# Designing a minibinder against a Luteibacter DUF4232 domain-containing protein

Target sequence: MPAFTPAVPPCSADMIALVADASDGDFNGMSHGGTYLVLTNKSGKACIVAGLPAVTMKDAKGAVLPVARKAPVGMHPGPAIVPVRIEPGASARLSLRWVSGEVFDQSRCLDPARVELRFGNQVLGAPLNAHLCGEAGKSIDIDQSPLTTAQK

Starting binder: NLLLRLFIKFIYLQQQKGPKKVKEAKQVLQQMHRELERQMREARRSRDGRSADGLSPEQLEALLEMVNVKIVMYSQELELMKEARERKEEEEQQ

In silico complex, binder last:
Amino acid sequence: MPAFTPAVPPCSADMIALVADASDGDFNGMSHGGTYLVLTNKSGKACIVAGLPAVTMKDAKGAVLPVARKAPVGMHPGPAIVPVRIEPGASARLSLRWVSGEVFDQSRCLDPARVELRFGNQVLGAPLNAHLCGEAGKSIDIDQSPLTTAQK
Amino acid sequence: NLLLRLFIKFIYLQQQKGPKKVKEAKQVLQQMHRELERQMREARRSRDGRSADGLSPEQLEALLEMVNVKIVMYSQELELMKEARERKEEEEQQ
């Protein structure tokens, strides 16, 4: 029998470093933008994190911006997005995508300075330089991909 | 015995719908987590290496991992339900 293997706990904010990484070219498009959000386990223990952690964006003054993610595809018929295990020193990432141009009948644009991820009662934040646009009077939509571990 | 009653209660709640029942299921999972940790301490102090319910540290760790996964999943479900309600309310103000 191998050595006793401790149970994998949920990740806490002190275990994870968060970076917004808008790799050049990956998010370029006609009036579109985006970023990767990369979570690196800086602790010595594996932990699990929600596959669709909640996202909040804030301006430079710390005010919460009216940004909302679109409903995840498949929620009604399928199983929930499963948690992601992050080994010590390893990373997992997700993408956020948004409209970055004034392509609506009445457009409103916002310039976030900070993005925050929430999972459980934990909050992680990182600087973000972004330009998001949506229809005036509504929350600006973002597309959030599920969290996945790094490339094979 | 408490652990068994909690498992049965969770299975019942798992069949139910709505944010109140999902929140209650998460609370039961949190109670299960606390009881499993208590039994882990008991097993580690025991001469036979088992809790009062006869569970070894290896069995307790497997159950703790399962419960941790479920807690994360139910927490995410509650957040998604909240977001769906907020989206519906925003549409109604249009």
């Amino acid at each position: 029998m191998p050595a006793f293997t401790p149970a994998v706990p949920p990740c806490s904010a002190d275990m994870i470093a968060l970076v917004a990484d808008a790799s050049d070219g990956d998010f370029n498009g006609m009036s579109h933008g985006g970023t990767y959000l990369v979570l690196t386990n800086k602790s010595g223990k594996a932990c699990i994190v929600a596959g669709l952690p909640a996202v909040t964006m804030k301006d430079a003054k710390g005010a919460v911006l009216p940004v909302a993610r679109k409903a995840p595809v498949g929620m009604h018929p399928g199983p929930a997005i499963v948690p992601v295990r992050i080994e010590p020193g390893a990373s997992a990432r997700l993408s956020l995508r948004w409209v970055s141009g004034e392509v609506f009948d009445q457009s409103r644009c916002l310039d976030p300075a900070r993005v925050e991820l929430r999972f459980g009662n934990q909050v992680l934040g990182a600087p973000l330089n972004a330009h998001l646009c949506g229809e005036a009077g509504k929350s600006i939509d973002i597309d959030q991909s599920p969290l996945t571990t790094a490339q094979k | 015995n408490l652990l068994l009653r909690l498992f049965i209660k969770f299975i019942y709640l798992q069949q139910q719908k709505g944010p109140k029942k999902v929140k209650e299921a998460k609370q039961v999972l949190q109670q299960m987590h606390r009881e499993l940790e208590r039994q882990m301490r008991e097993a580690r102090r025991s001469r036979d290496g088992r809790s009062a319910d006869g569970l070894s540290p290896e069995q307790l760790e497997a159950l703790l991992e399962m419960v941790n996964v479920k807690i994360v999943m139910y927490s995410q479900e509650l957040e998604l339900m909240k977001e769906a309600r907020e989206r519906k309310e925003e549409e109604e103000q249009q």

All structures and binding outcomes here are predicted from models of the complex, not measured.

## The binder's helix 3 and tail

Could you tell me whether swapping the binder's Glu79 to Tyr improves affinity? No, predicted affinity drops sharply. Glu79 rests against the target's Ala54, whereas the Tyr variant cannot be placed reliably on the target. The ring may be too bulky, or the negative charge may be needed.

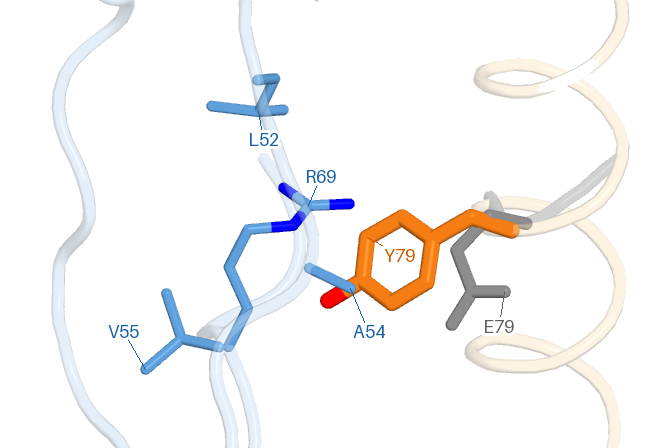
Glu79 to Tyr near the target's Leu52, Ala54, Val55 and Arg69, with the old side chain gray, the new one orange and target residues blue. Here and below, any dashes link polar atoms that lie close in one sampled model; only those that persist from model to model count as bonds in the text.

Does Gln94 to Thr, at the binder's tip, reduce affinity? No, predicted affinity stays about the same. Gln94 hydrogen-bonds to the target's Gly137 backbone and leans on Lys138, which Thr only grazes. The binder's Arg87 gains a salt bridge to the target's Asp141, so the tail contacts may be dispensable or compensated.

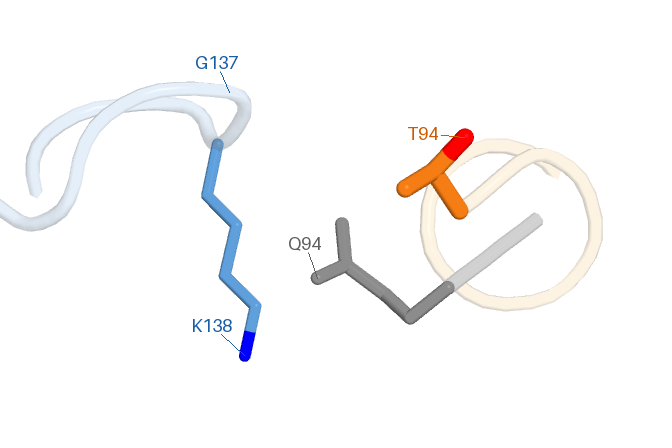
Gln94 to Thr, with the target's Gly137 and Lys138.

Should I expect Glu65 to Asn to boost binding? Yes, a boost is predicted. Glu65 touches the target's Val8 and forms a salt bridge with Arg85. Asn instead lies against Ala7 and hydrogen-bonds to the Val8 backbone. Its short amide can donate a hydrogen bond, unlike a carboxylate, and gripping this loop may be worth more than the charge pair. This variant becomes the parent sequence, on which further swaps are made.

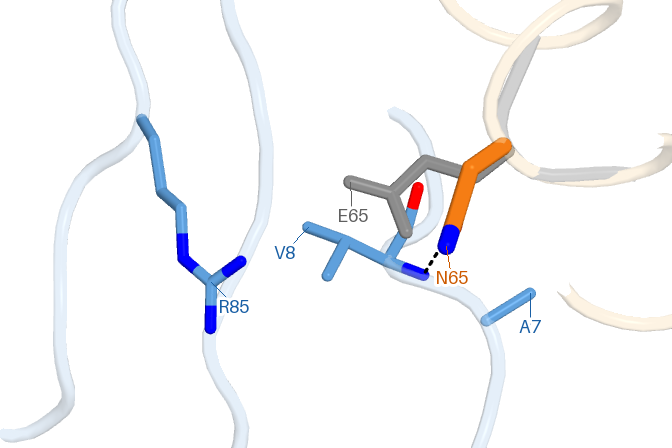
Glu65 to Asn, with the target's Ala7, Val8 and Arg85.

If Gln76 to Pro went into the binder, would the complex be more or less stable? Much less stable, by prediction. Gln76 hydrogen-bonds to the backbone of the target's Gly51, Leu52 and Ile81, while the variant has no dependable binding mode. Proline lacks the amide for those bonds and tends to kink helices, and either could be responsible.

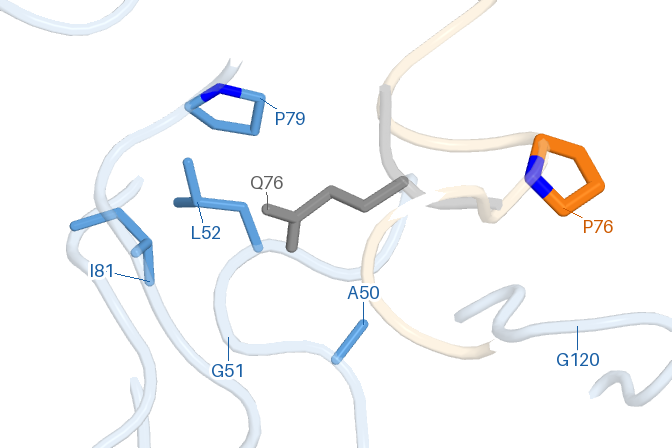
Gln76 to Pro, overlaid on the parent's pose, with the target's Ala50, Gly51, Leu52, Pro79, Ile81 and Gly120.

Will the target be bound less tightly after Glu83 to Asp? Yes, the model predicts far looser binding. Glu83 lies against the target's Arg69 and forms a salt bridge with it, but with Asp no convincing complex emerges. Asp keeps the charge and is one carbon shorter, so reach may matter, as may its poorer fit in helices.

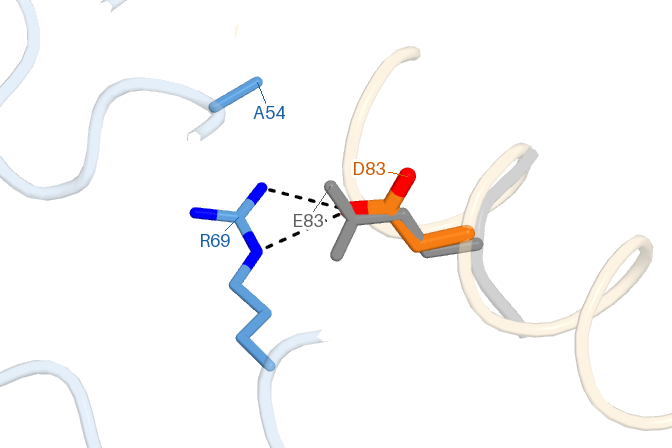
Glu83 to Asp, with the target's Ala54 and Arg69.

## Toward either end of helix 3

Briefly: Glu61 to Thr and binding? It greatly improves predicted binding. Glu61 runs along the target's Thr5, Pro6 and Ala7, hydrogen-bonding to the Ala7 backbone. Thr gives up that bond and sits against Phe4 and Ala7. A compact, uncharged side chain plausibly suits this largely nonpolar stretch. The parent sequence now carries Thr61 and Asn65.

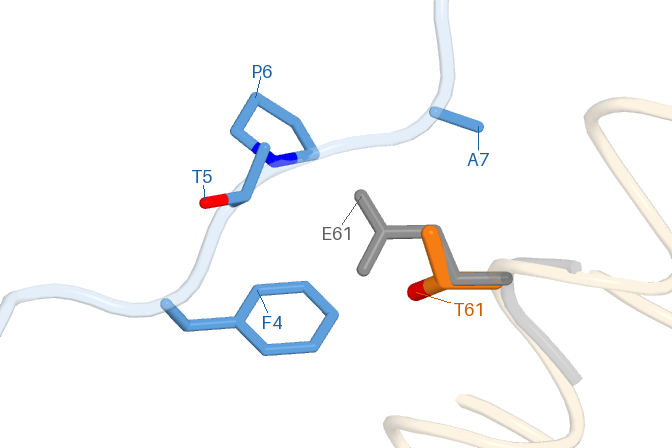
Glu61 to Thr, with the target's Phe4, Thr5, Pro6 and Ala7.

Could you tell me whether Arg87 to Thr improves affinity? No, computed affinity falls steeply. Arg87 reaches the target's Ala71, while Thr keeps no lasting hold on the target. A long side chain seems necessary to span this gap.

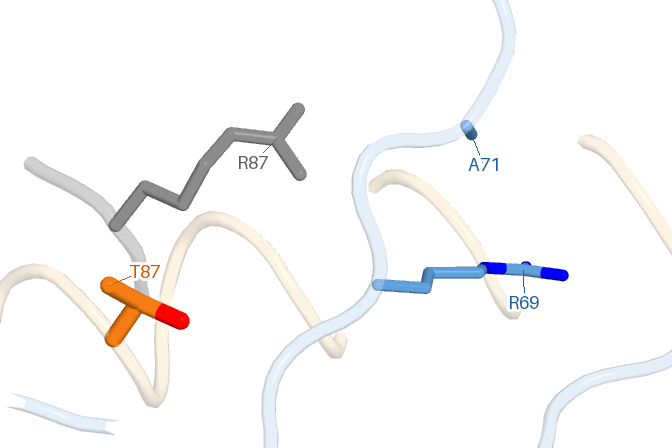
Arg87 to Thr, with the target's Arg69 and Ala71.

Does Glu83 to Gln reduce affinity? Yes, it reduces predicted affinity. Gln leaves the target's Arg69 to touch Ala54 and hydrogen-bond to the Val55 backbone. The binder's Glu79 gains contact with the target's Arg118, and the binder's Arg87 trades the target's Ala71 for Ala68 and a salt bridge to Asp141. Gln keeps the length and Asp the charge, yet both fall short, suggesting that position 83 needs both.

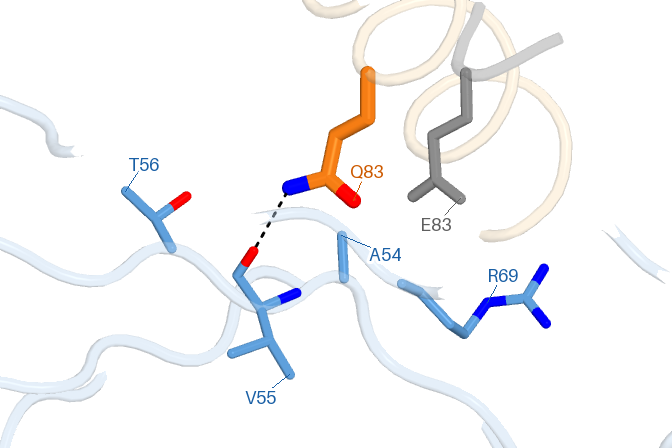
Glu83 to Gln, with the target's Ala54, Val55, Thr56 and Arg69.

## The middle of helix 3

Should I expect Asn68 to Val to boost binding? No, expect a decline. Val still touches the target's Pro10 but cannot make Asn's hydrogen bond to the Val8 backbone. The binder's Val72 also loses the target's Pro10 and Ile48, although the binder's Thr61 gains a bond to the target's Thr5 backbone. The amide probably helps seat the helix.

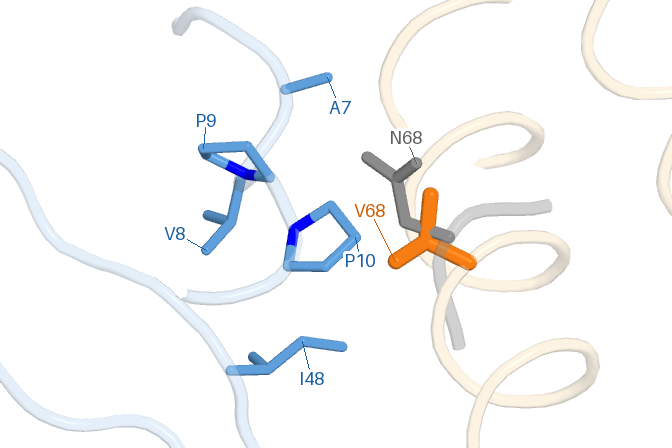
Asn68 to Val, with the target's Ala7, Val8, Pro9, Pro10 and Ile48.

If Ser75 to Lys went in, would the complex be more or less stable? It is predicted to be far less stable. Ser75 makes no persistent contact with the target, yet the Lys variant finds no reliable fit. Lost contacts cannot explain this, but a long, charged side chain may crowd the target's loop around Gly120.

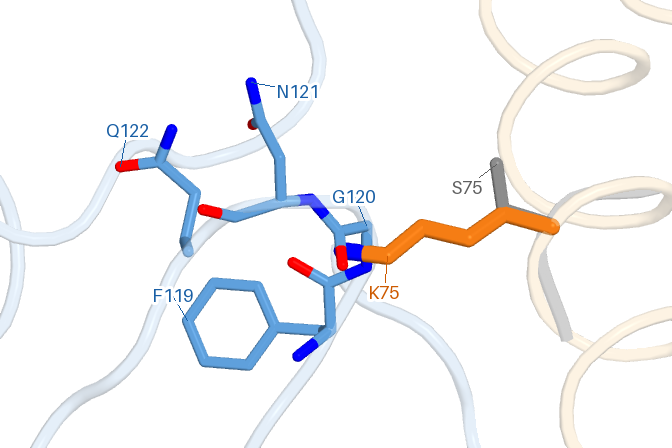
Ser75 to Lys, overlaid on the parent's pose, with the target's Phe119, Gly120, Asn121 and Gln122.

## Helices 2 and 3 opposite the target's loops

Will the target be bound less tightly after His33 to Arg, in helix 2? No, more tightly, according to the model. His33 does not consistently meet the target, and Arg merely brushes the target's Pro10, so the contacts do not explain the gain. Arg33 joins the parent sequence.

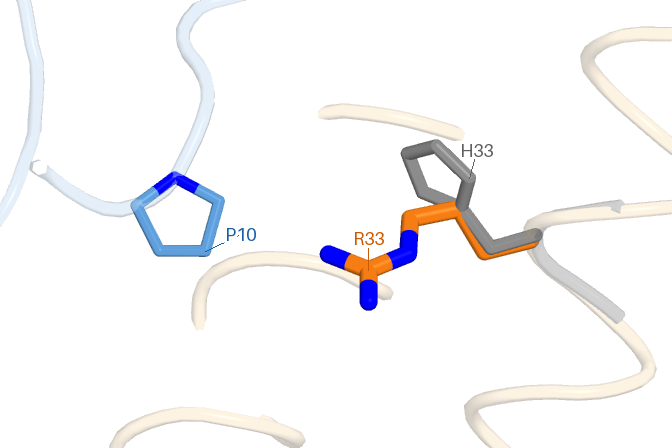
His33 to Arg, with the target's Pro10.

Briefly: Thr61 to Met and binding? It severely impairs predicted binding. Met keeps Thr's contact with the target's Ala7 and adds Pro6, but the binder's Met40 and Pro57 both lose the target's Phe4. Since Glu also fares worse than Thr here, length may be the problem, with a long side chain displacing the target's N-terminal loop.

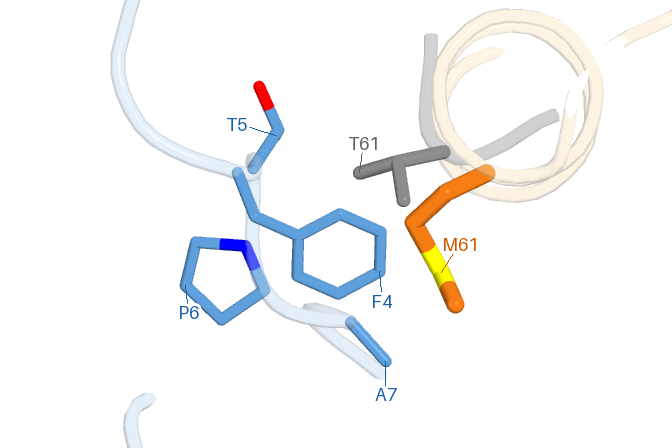
Thr61 to Met, with the target's Phe4, Thr5, Pro6 and Ala7.

Could you tell me whether Ser75 to Gly improves affinity? No, predicted affinity is about steady. In this parent, Ser75 just skims the target's Gly120, and Gly gives up even that. Together with the Lys trial, this suggests that the position mainly needs to stay small.

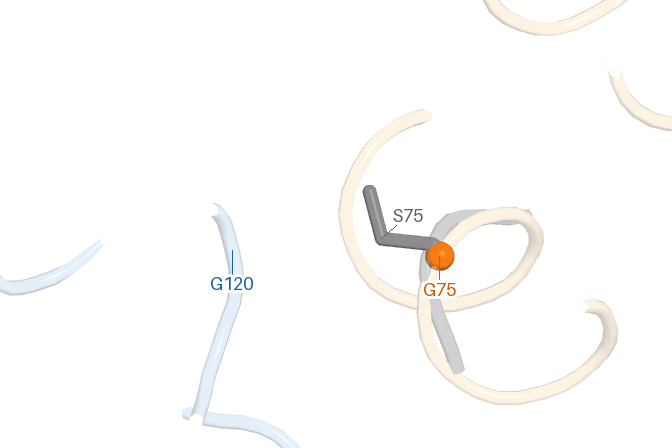
Ser75 to Gly, with the target's Gly120.

Does Pro57 to Glu reduce affinity? Yes, modelled affinity goes down. Pro57, early in helix 3, nestles against the target's Phe4. Glu hardly reaches that ring, and the binder's Met40 loses it too. A carboxylate is probably a poorer partner for Phe than proline's nonpolar ring.

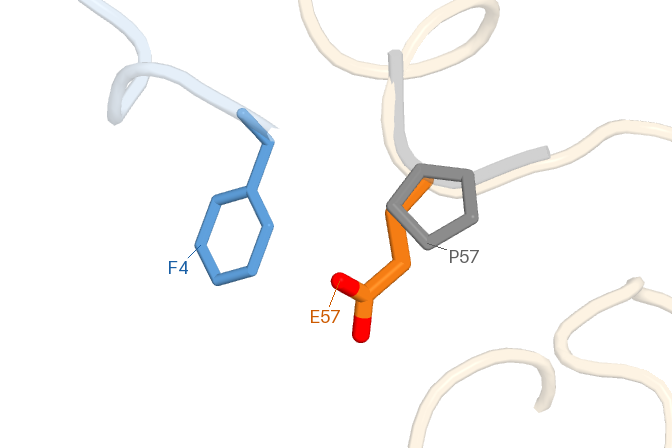
Pro57 to Glu, with the target's Phe4.

Should I expect Val69 to Ile to boost binding? No, expect essentially no change. Both branched, nonpolar side chains rest on the target's Pro83, which apparently tolerates the extra carbon. The binder's Gln94 gains contact with the target's Lys138, while the binder's Met40 loses the target's Phe4. Val69 stays.

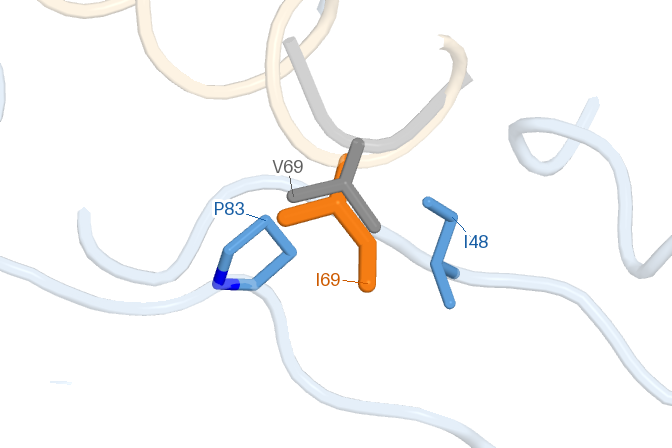
Val69 to Ile, with the target's Ile48 and Pro83.

## The whole interface

The best design carries His33 to Arg, Glu61 to Thr and Glu65 to Asn. Its interface is confidently modelled, and it is predicted to bind far better than the starting binder.

Final binder: NLLLRLFIKFIYLQQQKGPKKVKEAKQVLQQMRRELERQMREARRSRDGRSADGLSPEQLTALLNMVNVKIVMYSQELELMKEARERKEEEEQQ

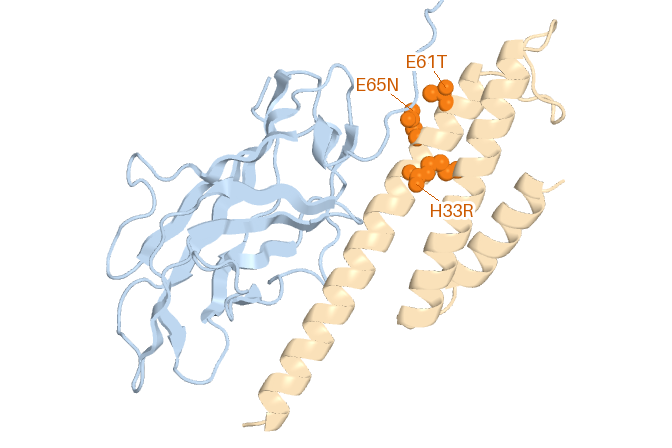
The final complex, with the target pale blue, the binder pale orange and side chains that differ from the start as orange spheres.

The predictions favor a binder whose helix 3 carries most of the interface. At the target's N-terminal loop, they favor Pro57 against Phe4, compact Thr61 against Ala7, and short amides at binder positions 65 and 68 to hydrogen-bond with the Val8 backbone. Arg33 also helps, for unclear reasons.

In the middle, Val or Ile at binder position 69 suits the target's Pro83, which the binder's untested Val72 and Met73 also cover. Position 75 does best small, and the binder's Gln76 supplies an amide for the target's Gly51 and Leu52 backbone.

Farther along, the predictions favor long, charged binder residues: Glu79 and Glu83, paired with the target's Arg118 and Arg69, and Arg87, reaching its Ala71. They count against long side chains at binder positions 61 and 75, Glu at 57, Val at 68, Pro at 76, Tyr at 79, a shortened or neutral residue at 83, and a short one at 87.